# Editing an antibody against a PaaI family thioesterase

The target is a PaaI family thioesterase from Alphaproteobacteria (its residues carry no prefix): MSDFDPAQFFRNDSPAAPAAAKHLGFEFQDADTARGWIKIKFNPKPEFLNPAGVIQGGFLMAMLDDTMGPAVLVKSGGKYMSSSIDLHAHYLRPVRLGPVICEAEVTQLGRSVAYLESKLFDERGRLCVRATSSAMLMKFPTPE

The starting antibody Fv (prefixes H: for heavy and L: for light, each chain numbered sequentially): VH: EVQLVESGGGLVQPGGSLRLSCAASGFTVRYYVIHWVRQAPGKGLEWVGLINPDIGLIIYDPKFQDRATISADNSKNTAYLQMNSLRAEDTAVYYCARNGSIEAEYWGQGTLVTVSS VL: DIQMTQSPSSLSASVGDRVTITCRASRDISGSLNWYQQKPGKAPKVLIYYAGFLDEGVPSRFSGSGSGTDYTLTISSLQPEDFATYYCLQSEDEPYTFGQGTKVEIK

Structure prediction before any mutation:
């Protein structure tokens, strides 16, 4: 809706922030509500590394997924959340420990399903992972 | 719309200094990697360095590292390239370029620096 | 530093010709290579990223391929607007380095 403010909603000091987002180091940076686009910084932990010293792909996918969900909220003006049906990733470049930037965009918002794209970048701004997803739309919960 | 506008070029004597500006509109400079790239007249493209303002990461081509400074001022939405101890071979058009999904995807029009006695 | 050797330095071609430009890296760059087009007096424009992905809005006559040290840009049927200088850029390791360019001219 016209009153939805992504910066206020996704602020780091929100007591309502999900535990998974806190664990990934989720930090809102920017959004465009008309596009359904969002940009999130993550701060990976050393325990996300594999034996080769790069971030394990499952954690990278968690960051991508945690960016695509909020993109639905952005596009819908806070009306809908999403439940993933599928997630597909193409890993292009290994990611070392350090800040990670994800962007996601709603490519199509249907009546029941959203289609999303997401990208993950290293601290040098290089594209490391491309992802797509389809997700079922659900009404965003209101307080009791 | 994403736009980058370089300024601050001009005629400079050898040994002089110049600060180039990359004024951004349509996006917040803090959240994007900015490159500086130069091109001598009739020559190819040469990467100077990059800045990621959000985390303070700055990387230079080593040949410029002792005499170039890349910075950003988030309150002015502007990135900078300071060049010192200029020589004739530094004569070039200087571009700034922002990453999108692709390295150096959005480019300014460039600003000409001429180093001549 | 990774040296990028681009060939040819220039070529003459007619509208409709198939054009192939190569870049060779001095060591493995694992597909971290972009192709840019530059027209006189203009800033470069990206065409292809990560060796083979077309940027949005780039005509399908452009294609890229390659791996390891050897990369190729192909224009399947040259059009009048394609006369320009083409550069590759590697971003595998700093300093990022461009090829020296390939000027495509009217025959």
């Amino acid at each position: 809706m016209s009153d939805f403010d992504p910066a206020q909603f996704f602020r780091n000091d929100s007591p309502a922030a999900p535990a998974a987002a806190k664990h990934l180091g989720f930090e809102f940076q920017d959004a465009d509500t008309a596009r359904g686009w969002i940009k999130i910084k993550f701060n990976p932990k050393p325990e996300f590394l594999n034996p080769a010293g790069v971030i394990q792909g499952g954690f990278l996918m968690a960051m991508l997924d945690d960016t695509m969900g909020p993109a639905v909220l952005v596009k819908s003006g806070g009306k809908y959340m999403s439940s993933s049906i599928d997630l597909h990733a193409h890993y292009l470049r290994p990611v070392r420990l350090g800040p990670v930037i994800c962007e996601a965009e709603v490519t199509q918002l249907g009546r029941s399903v959203a289609y999303l794209e997401s990208k993950l970048f290293d601290e040098r701004g290089r594209l490391c992972v491309r992802a797509t997803s389809s997700a079922m739309l659900m009404k965003f919960p209101t307080p009791e | 719309e994403v736009q980058l506008v370089e300024s601050g070029g001009g005629l400079v004597q050898p040994g002089g200094s110049l600060r180039l500006s990359c004024a951004a509109s349509g996006f917040t400079v803090r959240y994007y990697v900015i490159h500086w790239v130069r091109q001598a007249p009739g020559k190819g493209l040469e990467w100077v360095g990059l800045i990621n303002p959000d985390i303070g990461l700055i990387i230079y081509d080593p040949k410029f590292q002792d005499r170039a400074t890349i910075s950003a001022d988030n309150s002015k939405n502007t990135a900078y390239l300071q060049m010192n101890s200029l020589r004739a071979e530094d004569t070039a058009v200087y571009y700034c370029a922002r990453n999108g999904s692709i390295e150096a995807e959005y480019w300014g029009q460039g600003t000409l620096v001429t180093v001549s006695s | 530093d990774i040296q990028m050797t681009q060939s040819p330095s220039s070529l003459s071609a007619s509208v409709g010709d198939r054009v192939t430009i190569t870049c060779r890296a001095s060591r493995d760059i694992s597909g971290s290579l972009n192709w840019y087009q530059q027209k006189p007096g203009k800033a470069p424009k990206v065409l292809i990223y990560y060796a083979g992905f077309l940027d949005e809005g780039v005509p399908s006559r452009f294609s890229g391929s390659g791996s390891g040290t050897d990369y190729t840009l192909t224009i399947s049927s040259l059009q009048p607007e394609d006369f320009a200088t083409y550069y590759c850029l590697q971003s595998e390791d700093e300093p990022y380095t461009f090829g020296q360019g390939t000027k495509v001219e009217i025959k």

All structures and binding effects here are computed predictions, not experimental findings.

1. Does H:Y31R with H:S101G tend to improve or spoil binding, when H:Y31 rests against target Q29 and K39 and H:S101 hydrogen-bonds to K119? It is predicted to spoil it badly, so the starting design remains the current lead. No reliable pose emerges. Arginine beside K39 or a floppier CDR-H3 could be responsible.

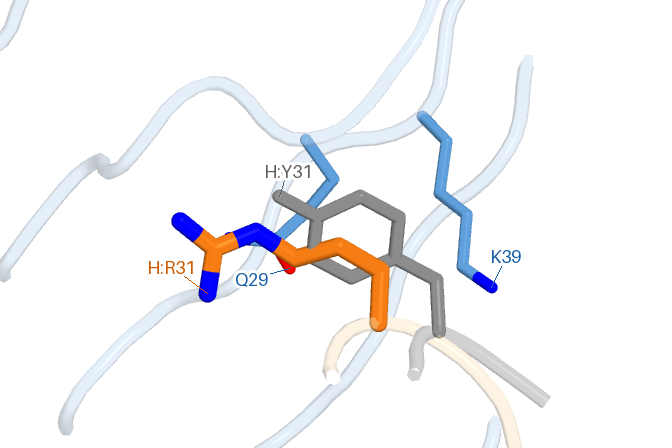
H:Y31R beside Q29 and K39, with the old side chain gray, the new one orange and target residues blue. Here and below, any dashes link polar atoms that lie close in one sampled model; the description keeps to bonds found in a majority of the models.

2. What's the binding verdict on H:S101V, which replaces the serine that hydrogen-bonds to K119? Indifferent: no real change is predicted, and the serine stays. Valine still touches K119, so the hydroxyl's bond appears dispensable.

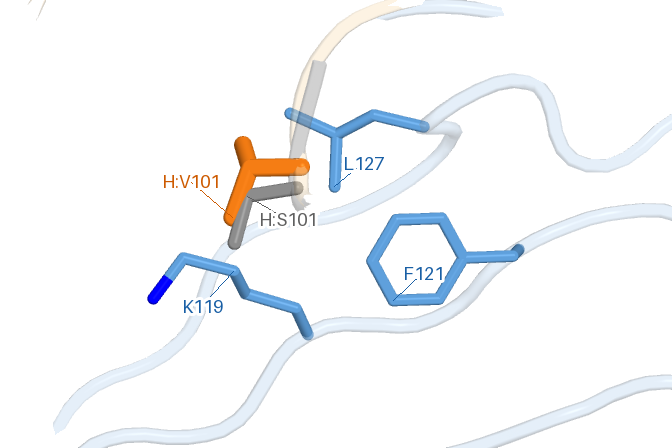
H:S101V with target K119, F121 and L127.

3. How do H:Y31D and H:V33F change binding, given that H:Y31 meets Q29 and K39 while H:V33 only grazes the E123–G125 loop? They erode predicted binding severely and are dropped. The model cannot settle on a pose, so contacts offer no explanation, though phenylalanine may be too large beside that loop.

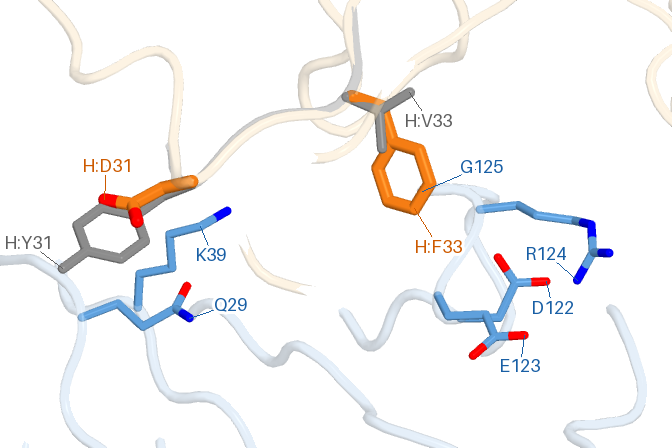
H:Y31D and H:V33F laid onto the earlier design's pose, with target Q29, K39 and D122–G125.

4. H:I55 lies against P99 and E123, and L:E94 forms a salt bridge with R124. Do H:I55R and L:E94Q improve or spoil binding? They are expected to spoil it greatly, and neither is kept. The pose is uncertain, but both edits make the binder more positive, which may suit this lysine- and arginine-rich surface poorly.

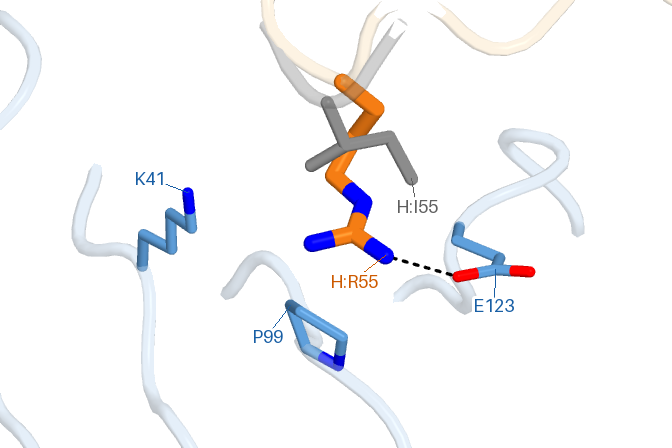
H:I55R with target K41, P99 and E123.

5. What's the verdict on H:S101R, at the serine bonded to K119? Unfavorable: much weaker predicted binding, so it is discarded. Arginine reaches E105 for a salt bridge but sits close to R35 and K119. Since small, neutral valine is tolerated, repulsion or bulk probably outweighs the new pairing.

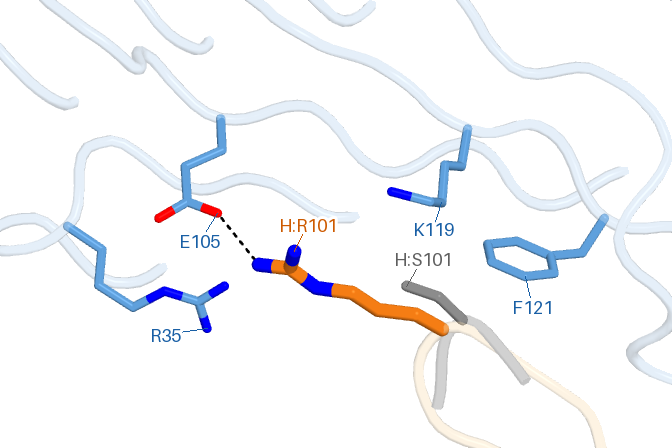
H:S101R with target R35, E105, K119 and F121.

6. What does H:V33L do to binding, where valine just brushes E123, R124 and G125? It erodes modelled binding, and valine stays. Leucine presses against R124 and G125, while L:S91 loses its backbone hydrogen bond to R126 and H:S101 switches from K119 to target E103. The extra bulk may disturb the fit around this loop.

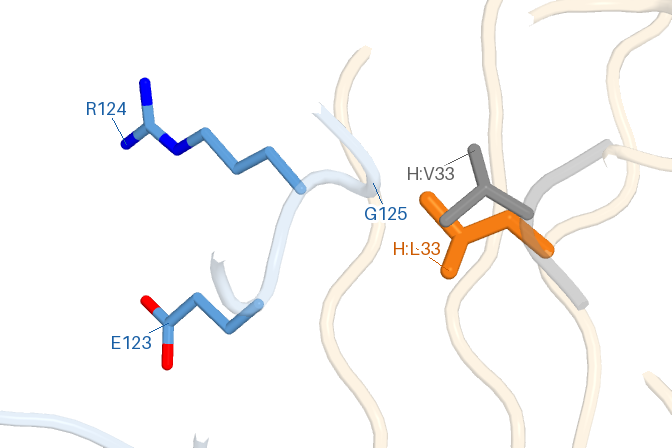
H:V33L with target E123, R124 and G125.

7. H:D54 bonds to Q29 and pairs with K41, while L:Y50 lies on target L92 and bonds to its backbone. Do H:D54E and L:Y50R help or harm binding? They harm it in the prediction and are dropped. Glutamate touches Q29 and I101 but loses both polar links. Arginine keeps the backbone bond but brings positive charge near R93. Either change could explain the decline.

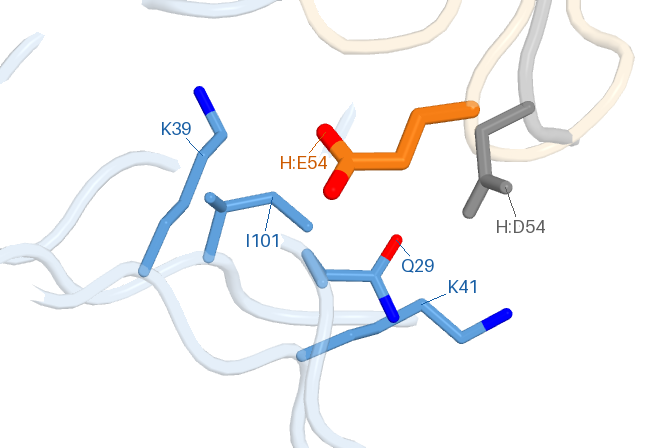
H:D54E with target Q29, K39, K41 and I101.

8. What's the verdict on L:E94D, which shortens the acid that packs and pairs with R124? Indifferent: computed binding is about the same, and the current lead stands. Aspartate gives up the packing but keeps the salt bridge, suggesting that either length can deliver the charge.

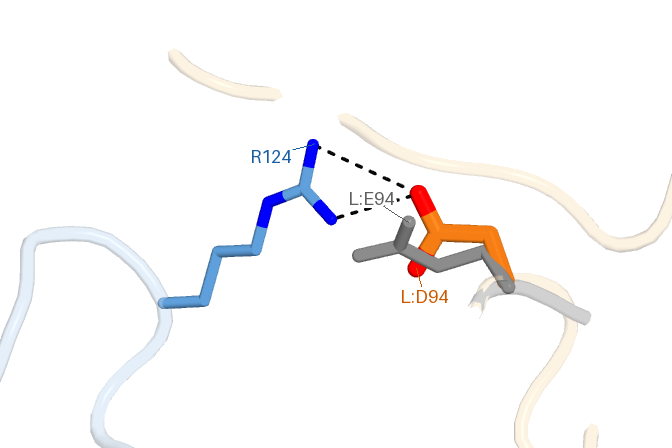
L:E94D with target R124.

9. How does binding change when H:I55T, at the isoleucine against P99 and E123, accompanies L:E94D opposite R124? The pair boosts predicted binding and becomes the current lead. Threonine keeps both contacts and adds a hydrogen bond to E123, L:D94 holds the salt bridge, and H:S101 trades its K119 bond for one to target E103. Because L:E94D alone changes little, the gain probably comes from offering E123 a hydroxyl.

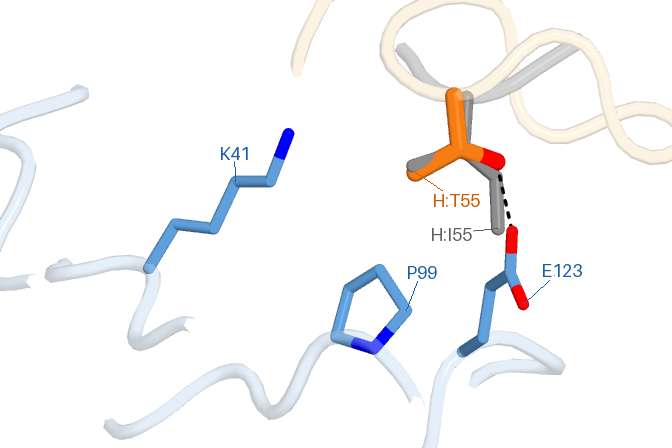
H:I55T with target K41, P99 and E123.

10. H:Y31 now touches Q29 and bonds through its backbone to K39, while H:G100 skims target E103 and F121. Do H:Y31E and H:G100L improve or spoil binding? They are predicted to spoil it badly and are dropped. Glutamate lands near the acidic D30, leucine finds no steady partner, and the pose shifts, costing H:Y32 its contacts with D30 and K39 and moving the H:D54 salt bridge from K41 to K39. Repulsion and the loss of a flexible glycine are both plausible causes.

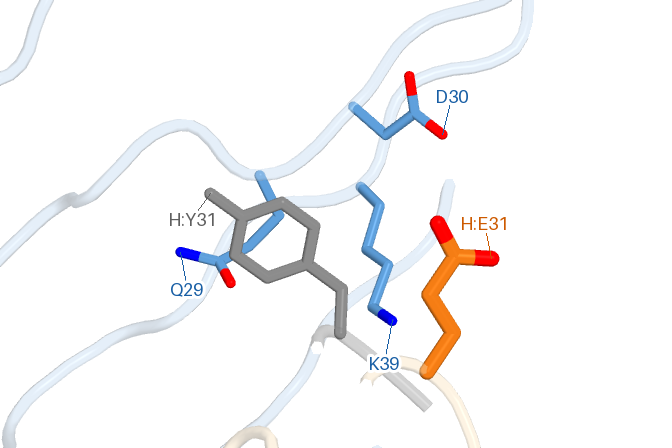
H:Y31E with target Q29, D30 and K39.

11. What's the verdict on H:D54S with L:S32Q, replacing the acid linked to Q29 and K41 and the serine bonded to R93? Unfavorable: weaker binding is expected, so neither is kept. H:S54 makes only a backbone bond to K41, L:Q32 leaves R93 to lean on R126, and H:T55 loses its bond to E123. These polar losses likely add up, though the edits cannot be separated.

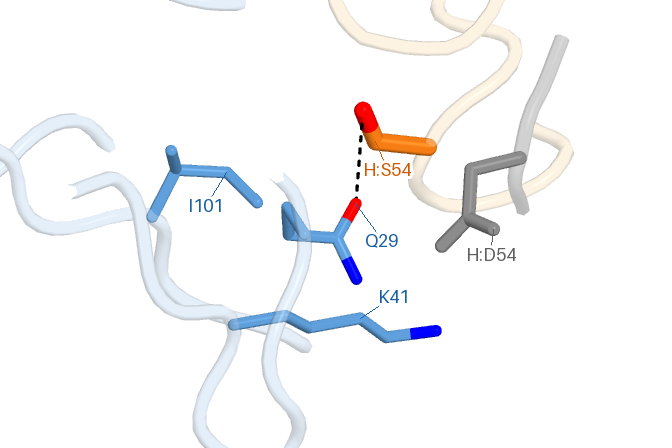
H:D54S with target Q29, K41 and I101.

12. How do L:S32T and L:S91A affect binding, when L:S32 bonds to R93 and the L:S91 backbone bonds to R126? They leave modelled binding about as it is and are not adopted. Threonine preserves the R93 bond, while alanine scarcely reaches R126. Gains elsewhere, such as L:Y50 against target L127, may compensate.

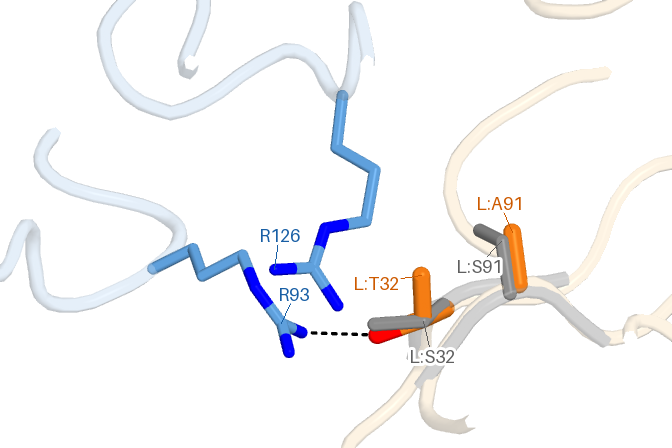
L:S32T and L:S91A with target R93 and R126.

13. Does L:S91D, at that same serine bonded to R126, tend to improve or spoil binding? It is predicted to improve it, and the edit joins the current lead. Aspartate retains the backbone bond, nestles against R126 and forms a salt bridge with R93. An acid between two arginines plausibly explains the gain. Elsewhere H:V33 settles onto R124 and G125, although a few other heavy-chain contacts lapse.

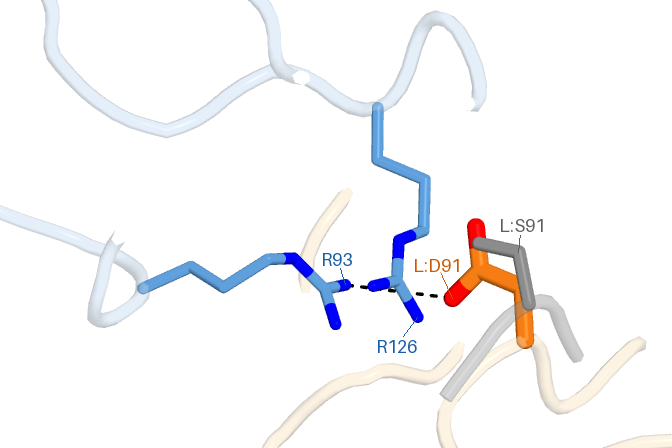
L:S91D with target R93 and R126.

14. H:I102 lies across target E103, A104 and E117, with backbone bonds to E103 and K119. What's the verdict on H:I102K? Indifferent: no real change is computed, and isoleucine stays. Lysine keeps the backbone bond to E103 and rests on R35 and W37 instead, forming no salt bridge. One set of contacts seems to replace another.

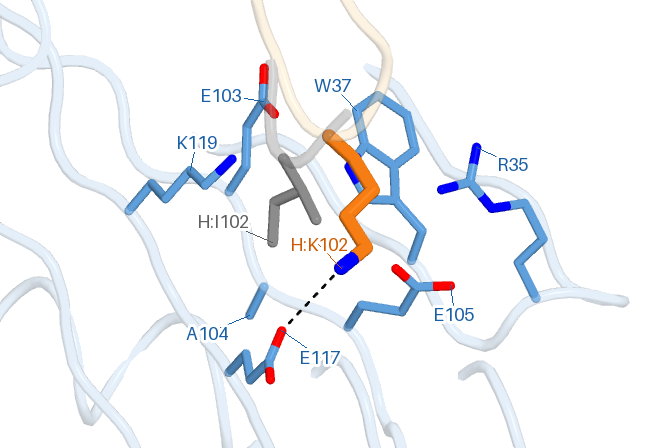
H:I102K with target R35, W37, E103, A104, E117 and K119.

15. What does L:F53L do to binding, where the ring sits against target L92 and R130? It leaves predicted binding essentially unchanged and is not carried forward. Leucine makes only glancing contact with L92, L127 and R130, so the ring's packing probably contributes little.

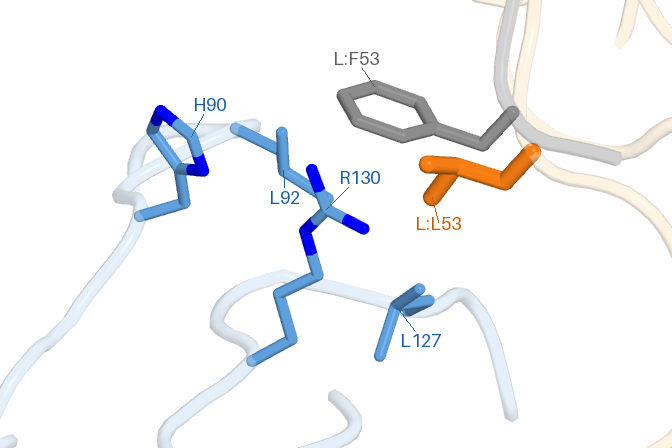
L:F53L with target H90, L92, L127 and R130.

16. Do H:Y31M and H:L57N improve or spoil binding, with H:Y31 against Q29 and K39 and H:L57 against E123? They are expected to spoil it severely and are discarded. Methionine retains the Q29 contact and the backbone bond but no longer packs against K39. Asparagine hardly reaches E123 or R124, and H:T55 slips off P99. Thinner packing at either position may be the cause.

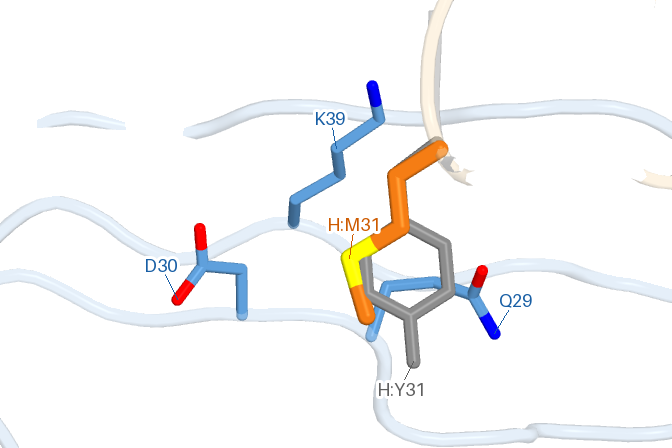
H:Y31M with target Q29, D30 and K39.

17. What's the verdict on H:Y31N with L:F53I, replacing one ring on Q29 and K39 and another on target L92 and R130? Unfavorable: predicted binding weakens, and the current lead stands. Both new residues keep the same partners, so the contacts do not explain it. The tolerance for leucine at L:53 points tentatively to the lost tyrosine.

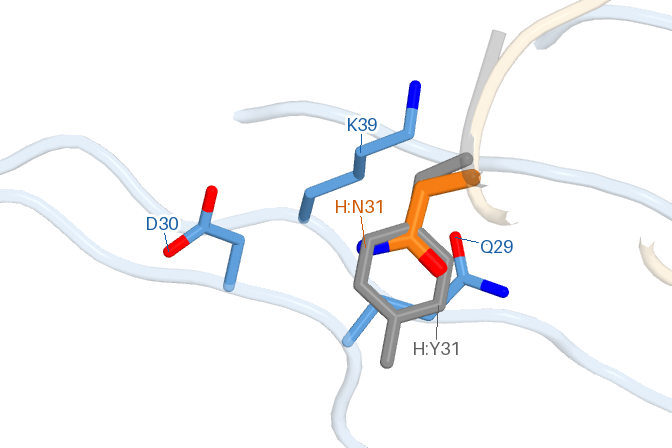
H:Y31N with target Q29, D30 and K39.

The best design overall is mutant 13, which carries H:I55T, L:S91D and L:E94D and is predicted to bind far better than the start: VH: EVQLVESGGGLVQPGGSLRLSCAASGFTVRYYVIHWVRQAPGKGLEWVGLINPDTGLIIYDPKFQDRATISADNSKNTAYLQMNSLRAEDTAVYYCARNGSIEAEYWGQGTLVTVSS VL: DIQMTQSPSSLSASVGDRVTITCRASRDISGSLNWYQQKPGKAPKVLIYYAGFLDEGVPSRFSGSGSGTDYTLTISSLQPEDFATYYCLQDEDDPYTFGQGTKVEIK

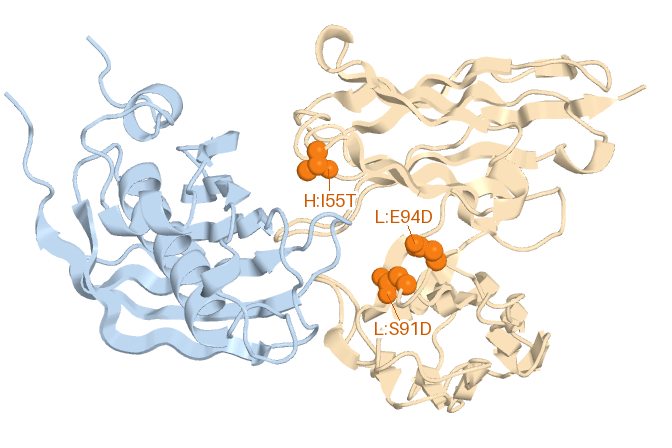
The final complex, with the target pale blue, the binder pale orange and side chains that differ from the start as orange spheres.

What does this target want from a binder? The predictions favor acids facing its basic residues: L:D91 between R93 and R126, aspartate or glutamate at L:94 for R124, and H:D54 for K41. Around the E123–R126 loop they favor compact side chains, with threonine at H:55 bonding to E123 and valine rather than leucine at H:33. H:N52 and H:N99 bond to that loop's backbone, while H:L57 and H:I59 supply nonpolar packing. Tyrosine looks the safest choice at H:31, since every mutant replacing it fares worse, although each also carries a second edit.

The predictions leave room for valine at H:101, lysine at H:102 and leucine at L:53. They disfavor arginine at H:101 and, less certainly because the edits come in pairs, positive charge near K39 or R93, an acid beside D30, and giving up the salt bridge to K41.